Q: The target is bacterial 4-oxalocrotonate tautomerase: MPYIHIQVSGDPDDSLAAKIAASASELTARILGKDPALTAVVIDFIAASRWFIAGSVLTASTKRSYHWSVSITDETNTKAEKARYMRDVHEEMNRLLGGVADHSYIYVIDARAAAYGWGGETQEHRYQHA

The starting antibody Fv is: VH: EVQLVQSGAEVKKPGASVKVSCKASGYTLTDAFLHWVRQAPGQGLEWIGYINPYSGKPTYRRKFQGRVTMTADTSTSTVYMELSSLRSEDTAVYYCARVTFRDLTLGYWGQGTLVTVSS VL: DVQVTQSPSSLSASVGDRVTITCRSSQSVDPFNVWNSMSWYLHKPGKAPQLLIYEDSNRASGVPDRFSGSGSGTDFTLTISSLQPEDFATYYCQQIYLFKLTFGQGTKVEIK

Predicted starting complex, target first:
Amino acid sequence: MPYIHIQVSGDPDDSLAAKIAASASELTARILGKDPALTAVVIDFIAASRWFIAGSVLTASTKRSYHWSVSITDETNTKAEKARYMRDVHEEMNRLLGGVADHSYIYVIDARAAAYGWGGETQEHRYQHA
Amino acid sequence: EVQLVQSGAEVKKPGASVKVSCKASGYTLTDAFLHWVRQAPGQGLEWIGYINPYSGKPTYRRKFQGRVTMTADTSTSTVYMELSSLRSEDTAVYYCARVTFRDLTLGYWGQGTLVTVSS
Amino acid sequence: DVQVTQSPSSLSASVGDRVTITCRSSQSVDPFNVWNSMSWYLHKPGKAPQLLIYEDSNRASGVPDRFSGSGSGTDFTLTISSLQPEDFATYYCQQIYLFKLTFGQGTKVEIK
Repeated sequence: MPYIHIQVSGDPDDSLAAKIAASASELTARILGKDPALTAVVIDFIAASRWFIAGSVLTASTKRSYHWSVSITDETNTKAEKARYMRDVHEEMNRLLGGVADHSYIYVIDARAAAYGWGGETQEHRYQHA
Repeated sequence: EVQLVQSGAEVKKPGASVKVSCKASGYTLTDAFLHWVRQAPGQGLEWIGYINPYSGKPTYRRKFQGRVTMTADTSTSTVYMELSSLRSEDTAVYYCARVTFRDLTLGYWGQGTLVTVSS
Repeated sequence: DVQVTQSPSSLSASVGDRVTITCRSSQSVDPFNVWNSMSWYLHKPGKAPQLLIYEDSNRASGVPDRFSGSGSGTDFTLTISSLQPEDFATYYCQQIYLFKLTFGQGTKVEIK
């Protein structure tokens, strides 16, 4: 049951957000084996004037940037799957944004089953009552 | 360019199994899901299911659950669909098809494999 | 499971006619969710299906502008504004929903 939060540099763009959300769901399903029916994606657009890499404001660059966080239940994915996911996310974001800075960060968050859940129930509870 | 090349036509008796192959080139097999669709004579297109070639995990249409097995061999860039307990109504042209990563449309199709089930 | 009902099952028309084919789905399409969209295909005997329309209304590459897709929610339409001799074929709508595909039963378009 993944939750994905993506920050993208630039002005709000609902069409781009839909494309990013679609790619996020596909990559998370194919690489991490997660059910797209249970995948939530939230996208924020952050003004490039508030985004700094190595001390430089992003408005001085021709490249965009992103920050990608995906929360998953711990022990459900291998390091090889996570590495492939991070690579493929970066390649896809580079394609969708028309060029991204190397300093665009991805975090795969392994959440403990008793401390992570959806619909008001923990993942631990769902495992015990499956 | 993306190409999907399927194995040749097959003639089978009722009760047998058939295994159709689909060899992918022009992309890395694990970069996209791969679907199977069939068409029986005089009938419409029928979705069978898809396989995730990265994990090897298939998803089948309920109608085919229990009779179909899809597998992937990344070392040969090939996906297989095996249909067991064949009946005469399984006579069809079987297609493999790849979705586009973003559009979820079946933009790339194999040439089709005729499977004939007859006594 | 998603159910897609296509009509008519067949029709006859002359070159130059406007042709309309409809699909209705048990699962409403969300235009902001590309994992839930309607596509249209053309299929001729002996050939693989050919994509015409994707994401409800976008023409695939190389598809003439006489083909158009429209609709929203549960009701969708393929229109051929001026039928040409090469348009004799069977047409299918297809919904994708959460990676699963559902085809309509097809509409055979015959030239009078």

A: All structures and binding outcomes here are computed predictions, and none comes from an assay.

Q: With residues numbered sequentially along each chain, what does heavy-chain Y54K do?

A: Predicted binding is sharply reduced. In the starting design, which is the baseline, this CDR-H2 tyrosine lies against target R30, I31, E81 and R84. The lysine variant cannot be placed reliably, so its contacts are unknown. It probably suffers from losing a broad ring and bringing a positive charge near the arginines.

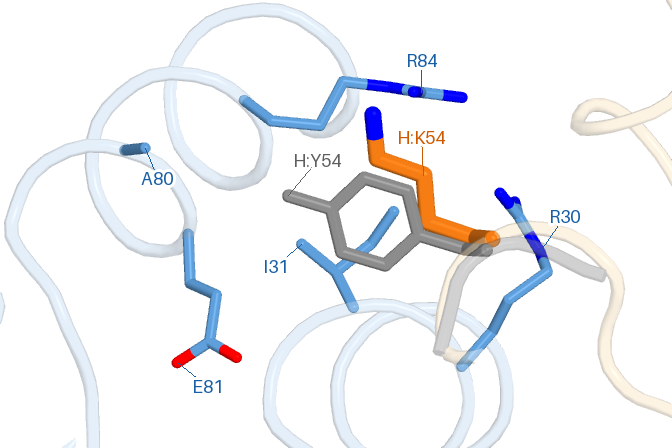
Heavy-chain Y54K is overlaid on the baseline pose near target R30, I31, E81 and R84, with the old side chain gray, the new one orange and target residues blue. Dashes in these pictures mark polar contacts in a single prediction; some don't hold up in repeat predictions, and the text doesn't count them.

Q: What about heavy-chain N52Q?

A: This variant is expected to be a much weaker binder. N52, also in CDR-H2, rests against target R30 and hydrogen-bonds to its backbone. Glutamine keeps the amide but adds a methylene, and no dependable binding geometry emerges. The backbone bond may require the shorter reach of asparagine.

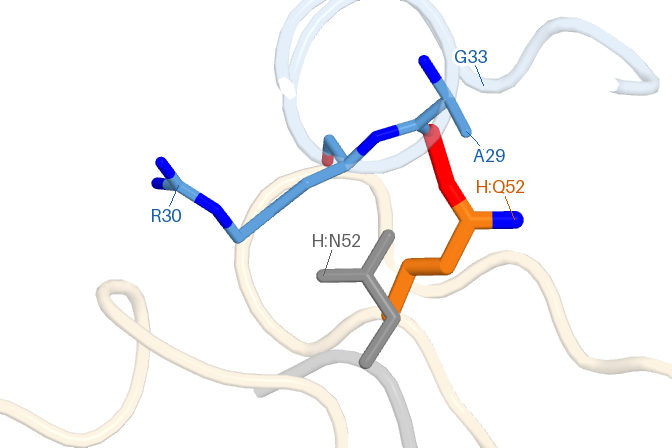
Heavy-chain N52Q is shown with target A29, R30 and G33.

Q: How does heavy-chain F101E fare?

A: It ranks far worse than the baseline. The CDR-H3 phenylalanine sits against target E26, while the variant's placement is uncertain. A likely explanation is that glutamate removes the ring's packing surface and puts one negative charge beside another.

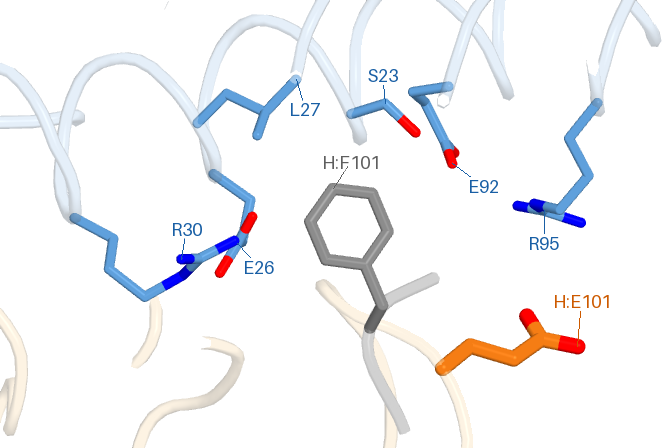
Heavy-chain F101E appears among target S23, E26, L27, R30 and R95.

Q: And heavy-chain F33W together with Y54D?

A: The pair brings a large predicted loss. F33 in CDR-H1 and Y54 both contact target R30, and the variant has no trustworthy pose. Aspartate might seem suited to the nearby arginines, but it gives up the ring and could repel target E81, while tryptophan may be too bulky. Either edit could be responsible.

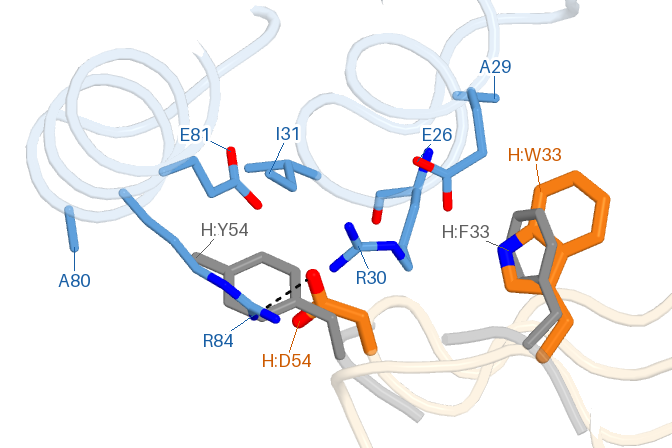
Heavy-chain F33W and Y54D are drawn with target E26, R30, I31, E81 and R84.

Q: What happens with heavy-chain D31N and R102S?

A: Predicted binding is reduced. D31 in CDR-H1 forms a salt bridge with target R84, though it also lies near the like-charged D88. Asparagine keeps the bond from its own backbone to target R30 but has only a neutral hydrogen bond to R84. In CDR-H3, serine removes a positive charge near target R95 and just grazes S23. Losing the salt bridge may outweigh the relief of both repulsions, although the edits are not separated.

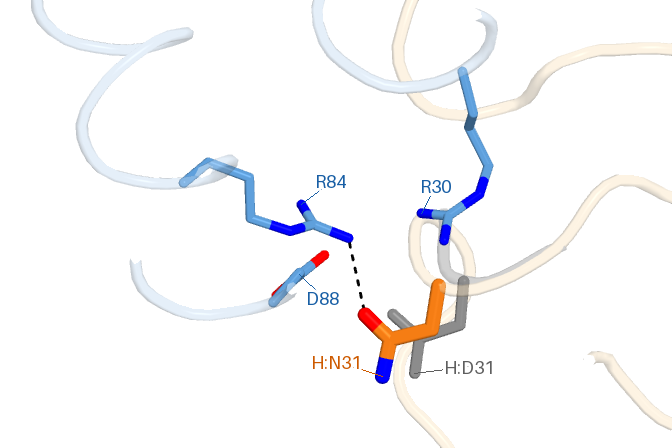
Heavy-chain D31N is shown beside target R30, R84 and D88.

Q: What if those positions become tryptophans, with heavy-chain D31W and R102W?

A: That is predicted to diminish binding greatly. Tryptophan cannot replace the salt bridge to target R84, and removing the charge near target R95 apparently does not compensate. The large rings might also crowd the interface, but the modelled complex is too uncertain to show this.

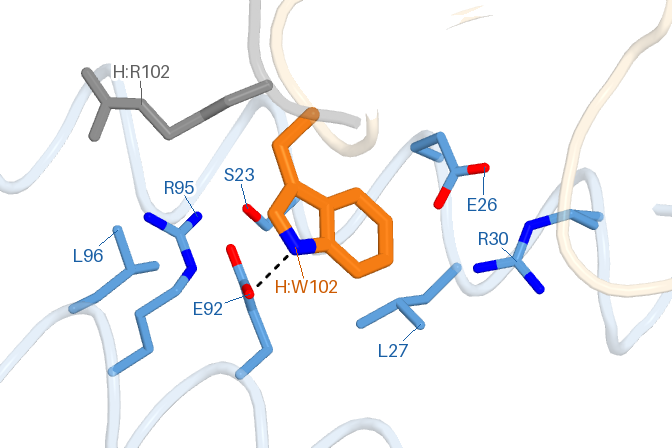
Heavy-chain R102W appears with target S23, E26, L27, E92 and R95.

Q: How does heavy-chain Y54R compare?

A: It ranks far worse, so the starting design remains the baseline. Arginine has a flat end that can stack, yet no reliable arrangement replaces the tyrosine's contacts with target R30, I31, E81 and R84. Together with the lysine and aspartate variants, this suggests that the site prefers an uncharged ring.

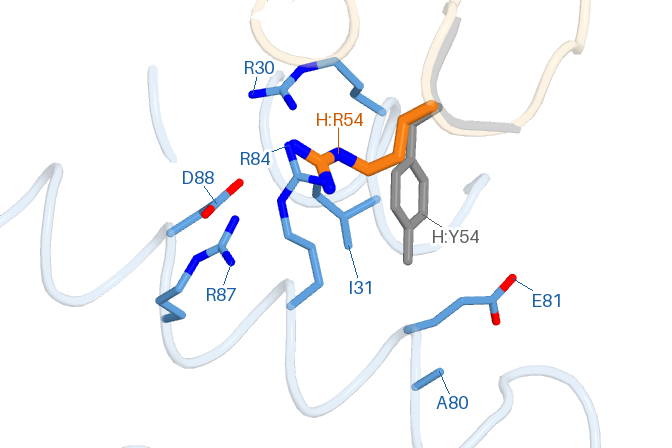
Heavy-chain Y54R is overlaid on the baseline pose beside target R30, I31, E81 and R84.

Q: What does light-chain W35L do?

A: It gives a large predicted gain and becomes the baseline. The CDR-L1 tryptophan lies along target helix residues A22, S25 and E26 and hydrogen-bonds to the backbone of A22. Leucine retains only the packing against S25, so the contacts alone do not explain the gain. Perhaps a smaller nonpolar side chain lets the loop settle against the helix with less strain.

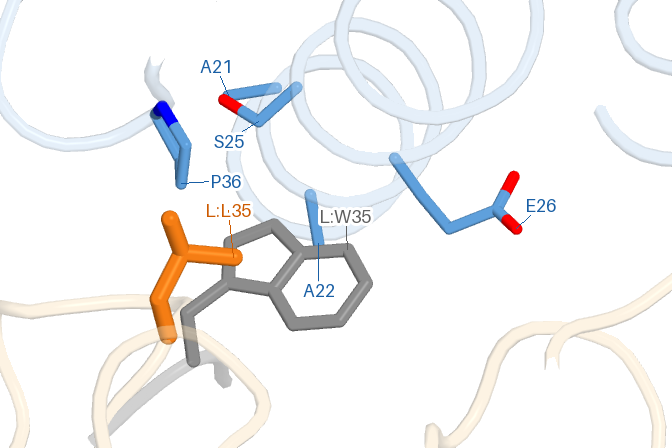
Light-chain W35L is drawn with target A21, A22, S25, E26 and P36.

Q: On that baseline, what is the effect of heavy-chain S55N?

A: Predicted binding is essentially unchanged, and the baseline stays as it is. The CDR-H2 serine has no persistent target contact, and asparagine only brushes target R30 and G33. Heavy-chain F33 also picks up a contact with target A29, but these additions seem to count for little.

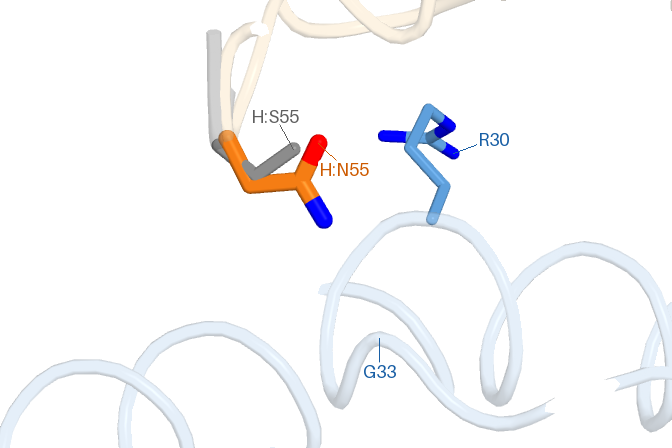
Heavy-chain S55N is shown near target R30 and G33.

Q: And heavy-chain S55N combined with V99R?

A: Predicted binding is improved, and both edits enter the baseline. N55 again skims target R30 and G33. In CDR-H3, V99 has no lasting target contact, whereas arginine comes close to target R30, which would ordinarily be unfavorable. Meanwhile, heavy-chain R102 no longer sits near the like-charged target R95.

Because S55N alone makes little difference, the gain points to V99R, at least when N55 is present. A shift in the loop could contribute, but trading one repulsion for another is no clear explanation.

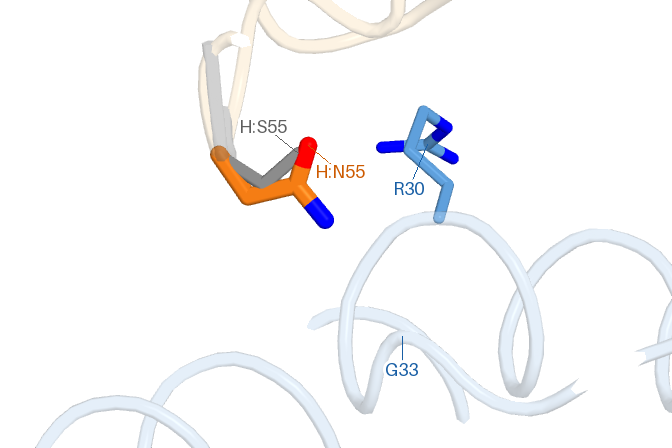
Heavy-chain S55N, from the variant with V99R, appears beside target R30 and G33.

Q: What comes of heavy-chain D31W with light-chain L98I?

A: The variant is expected to be a much weaker binder than the baseline. Heavy-chain W31 keeps its backbone hydrogen bond to target R30 but loses the salt bridge to R84. In CDR-L3, isoleucine contacts target P36, where leucine contacts A37. The missing salt bridge fits the earlier losses involving heavy-chain D31, though the altered light-chain packing may share the blame.

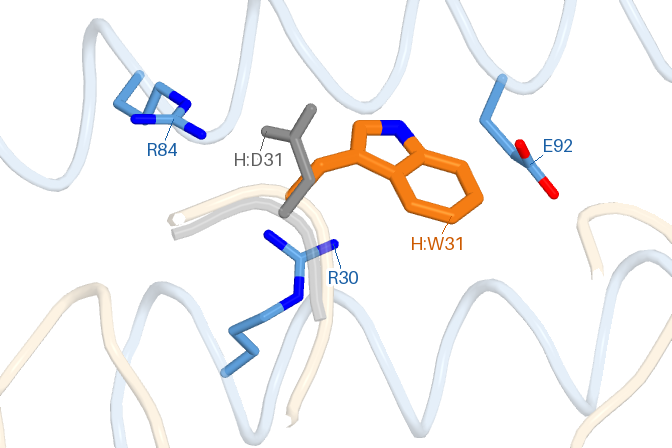
Heavy-chain D31W is drawn with target R30, R84 and E92.

Q: How about heavy-chain T30Q?

A: It ranks worse and is not kept. This CDR-H1 threonine hydrogen-bonds through its backbone to target R30 and R84, and through its hydroxyl to R84. With glutamine, only the backbone bond to R30 survives. The short side chain seems to hold R84 in a geometry that a longer polar group does not reproduce.

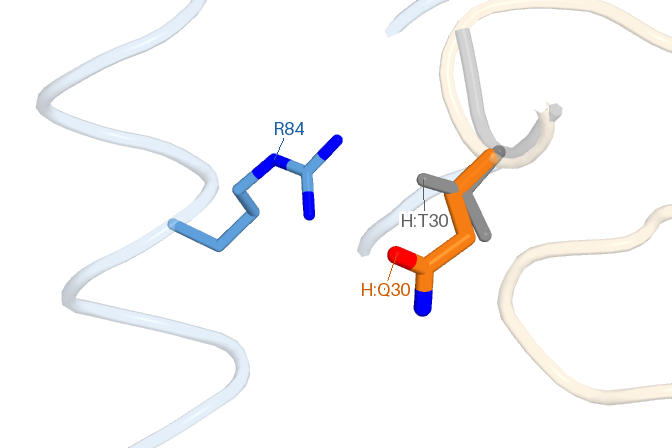
Heavy-chain T30Q is shown next to target R84.

Q: What does light-chain V34L change?

A: It is predicted to boost binding and joins the baseline. In the preceding baseline, this CDR-L1 valine touches target A18 and A22. Leucine lies against A18 and K19 instead, and light-chain F32 gains a contact with target D14. The longer nonpolar side chain may seat the loop better along this end of the helix.

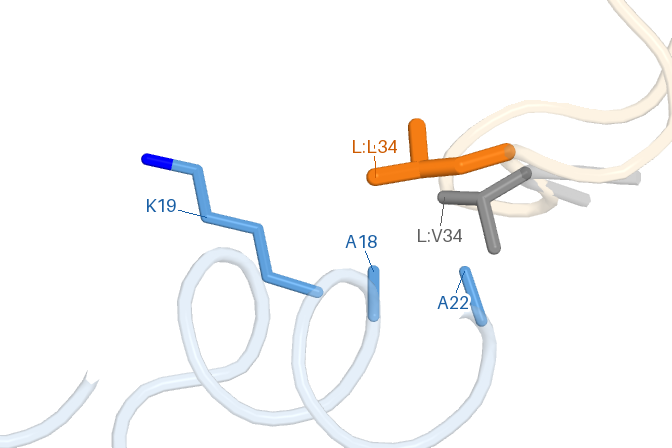
Light-chain V34L appears with target A18, K19 and A22.

Q: And heavy-chain D31E with light-chain L34D?

A: Predicted binding is greatly reduced, so neither edit is kept. The variant has no credible pose from which to read new contacts. Glutamate preserves the charge of heavy-chain D31, but its extra length may disturb the salt bridge to target R84. Light-chain aspartate could in principle pair with target K19, yet it sacrifices leucine's nonpolar contact with A18 and K19. The share of each edit is unknown.

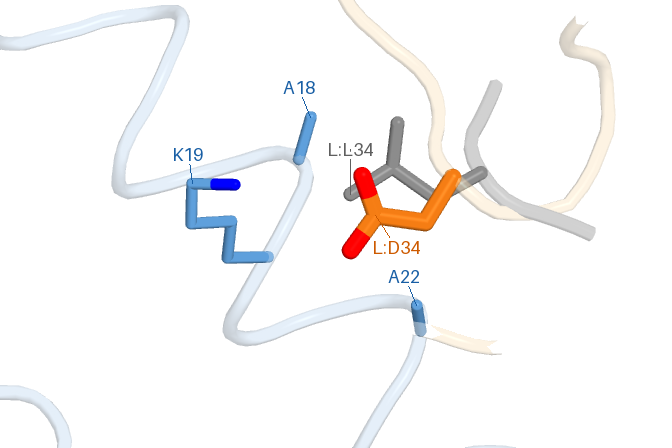
Light-chain L34D is drawn beside target A18, K19 and A22.

Q: Which design ranks best overall?

A: The one carrying heavy-chain S55N and V99R with light-chain V34L and W35L. It ranks far better than the start, and its interface is predicted with confidence.

Its sequence is: VH: EVQLVQSGAEVKKPGASVKVSCKASGYTLTDAFLHWVRQAPGQGLEWIGYINPYNGKPTYRRKFQGRVTMTADTSTSTVYMELSSLRSEDTAVYYCARRTFRDLTLGYWGQGTLVTVSS VL: DVQVTQSPSSLSASVGDRVTITCRSSQSVDPFNLLNSMSWYLHKPGKAPQLLIYEDSNRASGVPDRFSGSGSGTDFTLTISSLQPEDFATYYCQQIYLFKLTFGQGTKVEIK

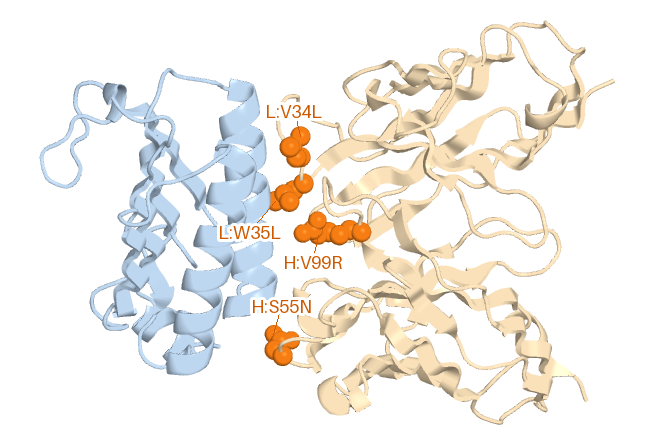
The whole final complex shows the target in pale blue and the binder in pale orange, with side chains that differ from the start as orange spheres.

Q: What does this target want from a binder?

A: The predictions favor a closely fitted heavy-chain patch around target R30 and R84. It has short hydrogen-bonding side chains at heavy-chain T30 and N52, a salt-bridging aspartate at D31, and aromatic rings at F33 and Y54. Single edits support T30, N52 and Y54, while the case for D31 and F33 rests on contacts and paired edits. Heavy-chain R99 is favored alongside N55, and F101 is preferred to glutamate, although none of these is a steady contact in the final model.

On the light chain, the predictions favor medium-sized nonpolar side chains along the target helix, with L34 against target A18 and K19 and L35 against target A22 and S25. In the final model, light-chain F32 covers target D14, S15 and A18, light-chain L98 meets target A37, and light-chain F99 meets target E26 and P36.

The predictions argue against swapping the rings of heavy-chain Y54 or F101 for charges, lengthening heavy-chain T30 or N52, or keeping a bulky tryptophan at light-chain position 35. With less certainty, they also disfavor replacing heavy-chain D31 or putting an acidic side chain at light-chain position 34.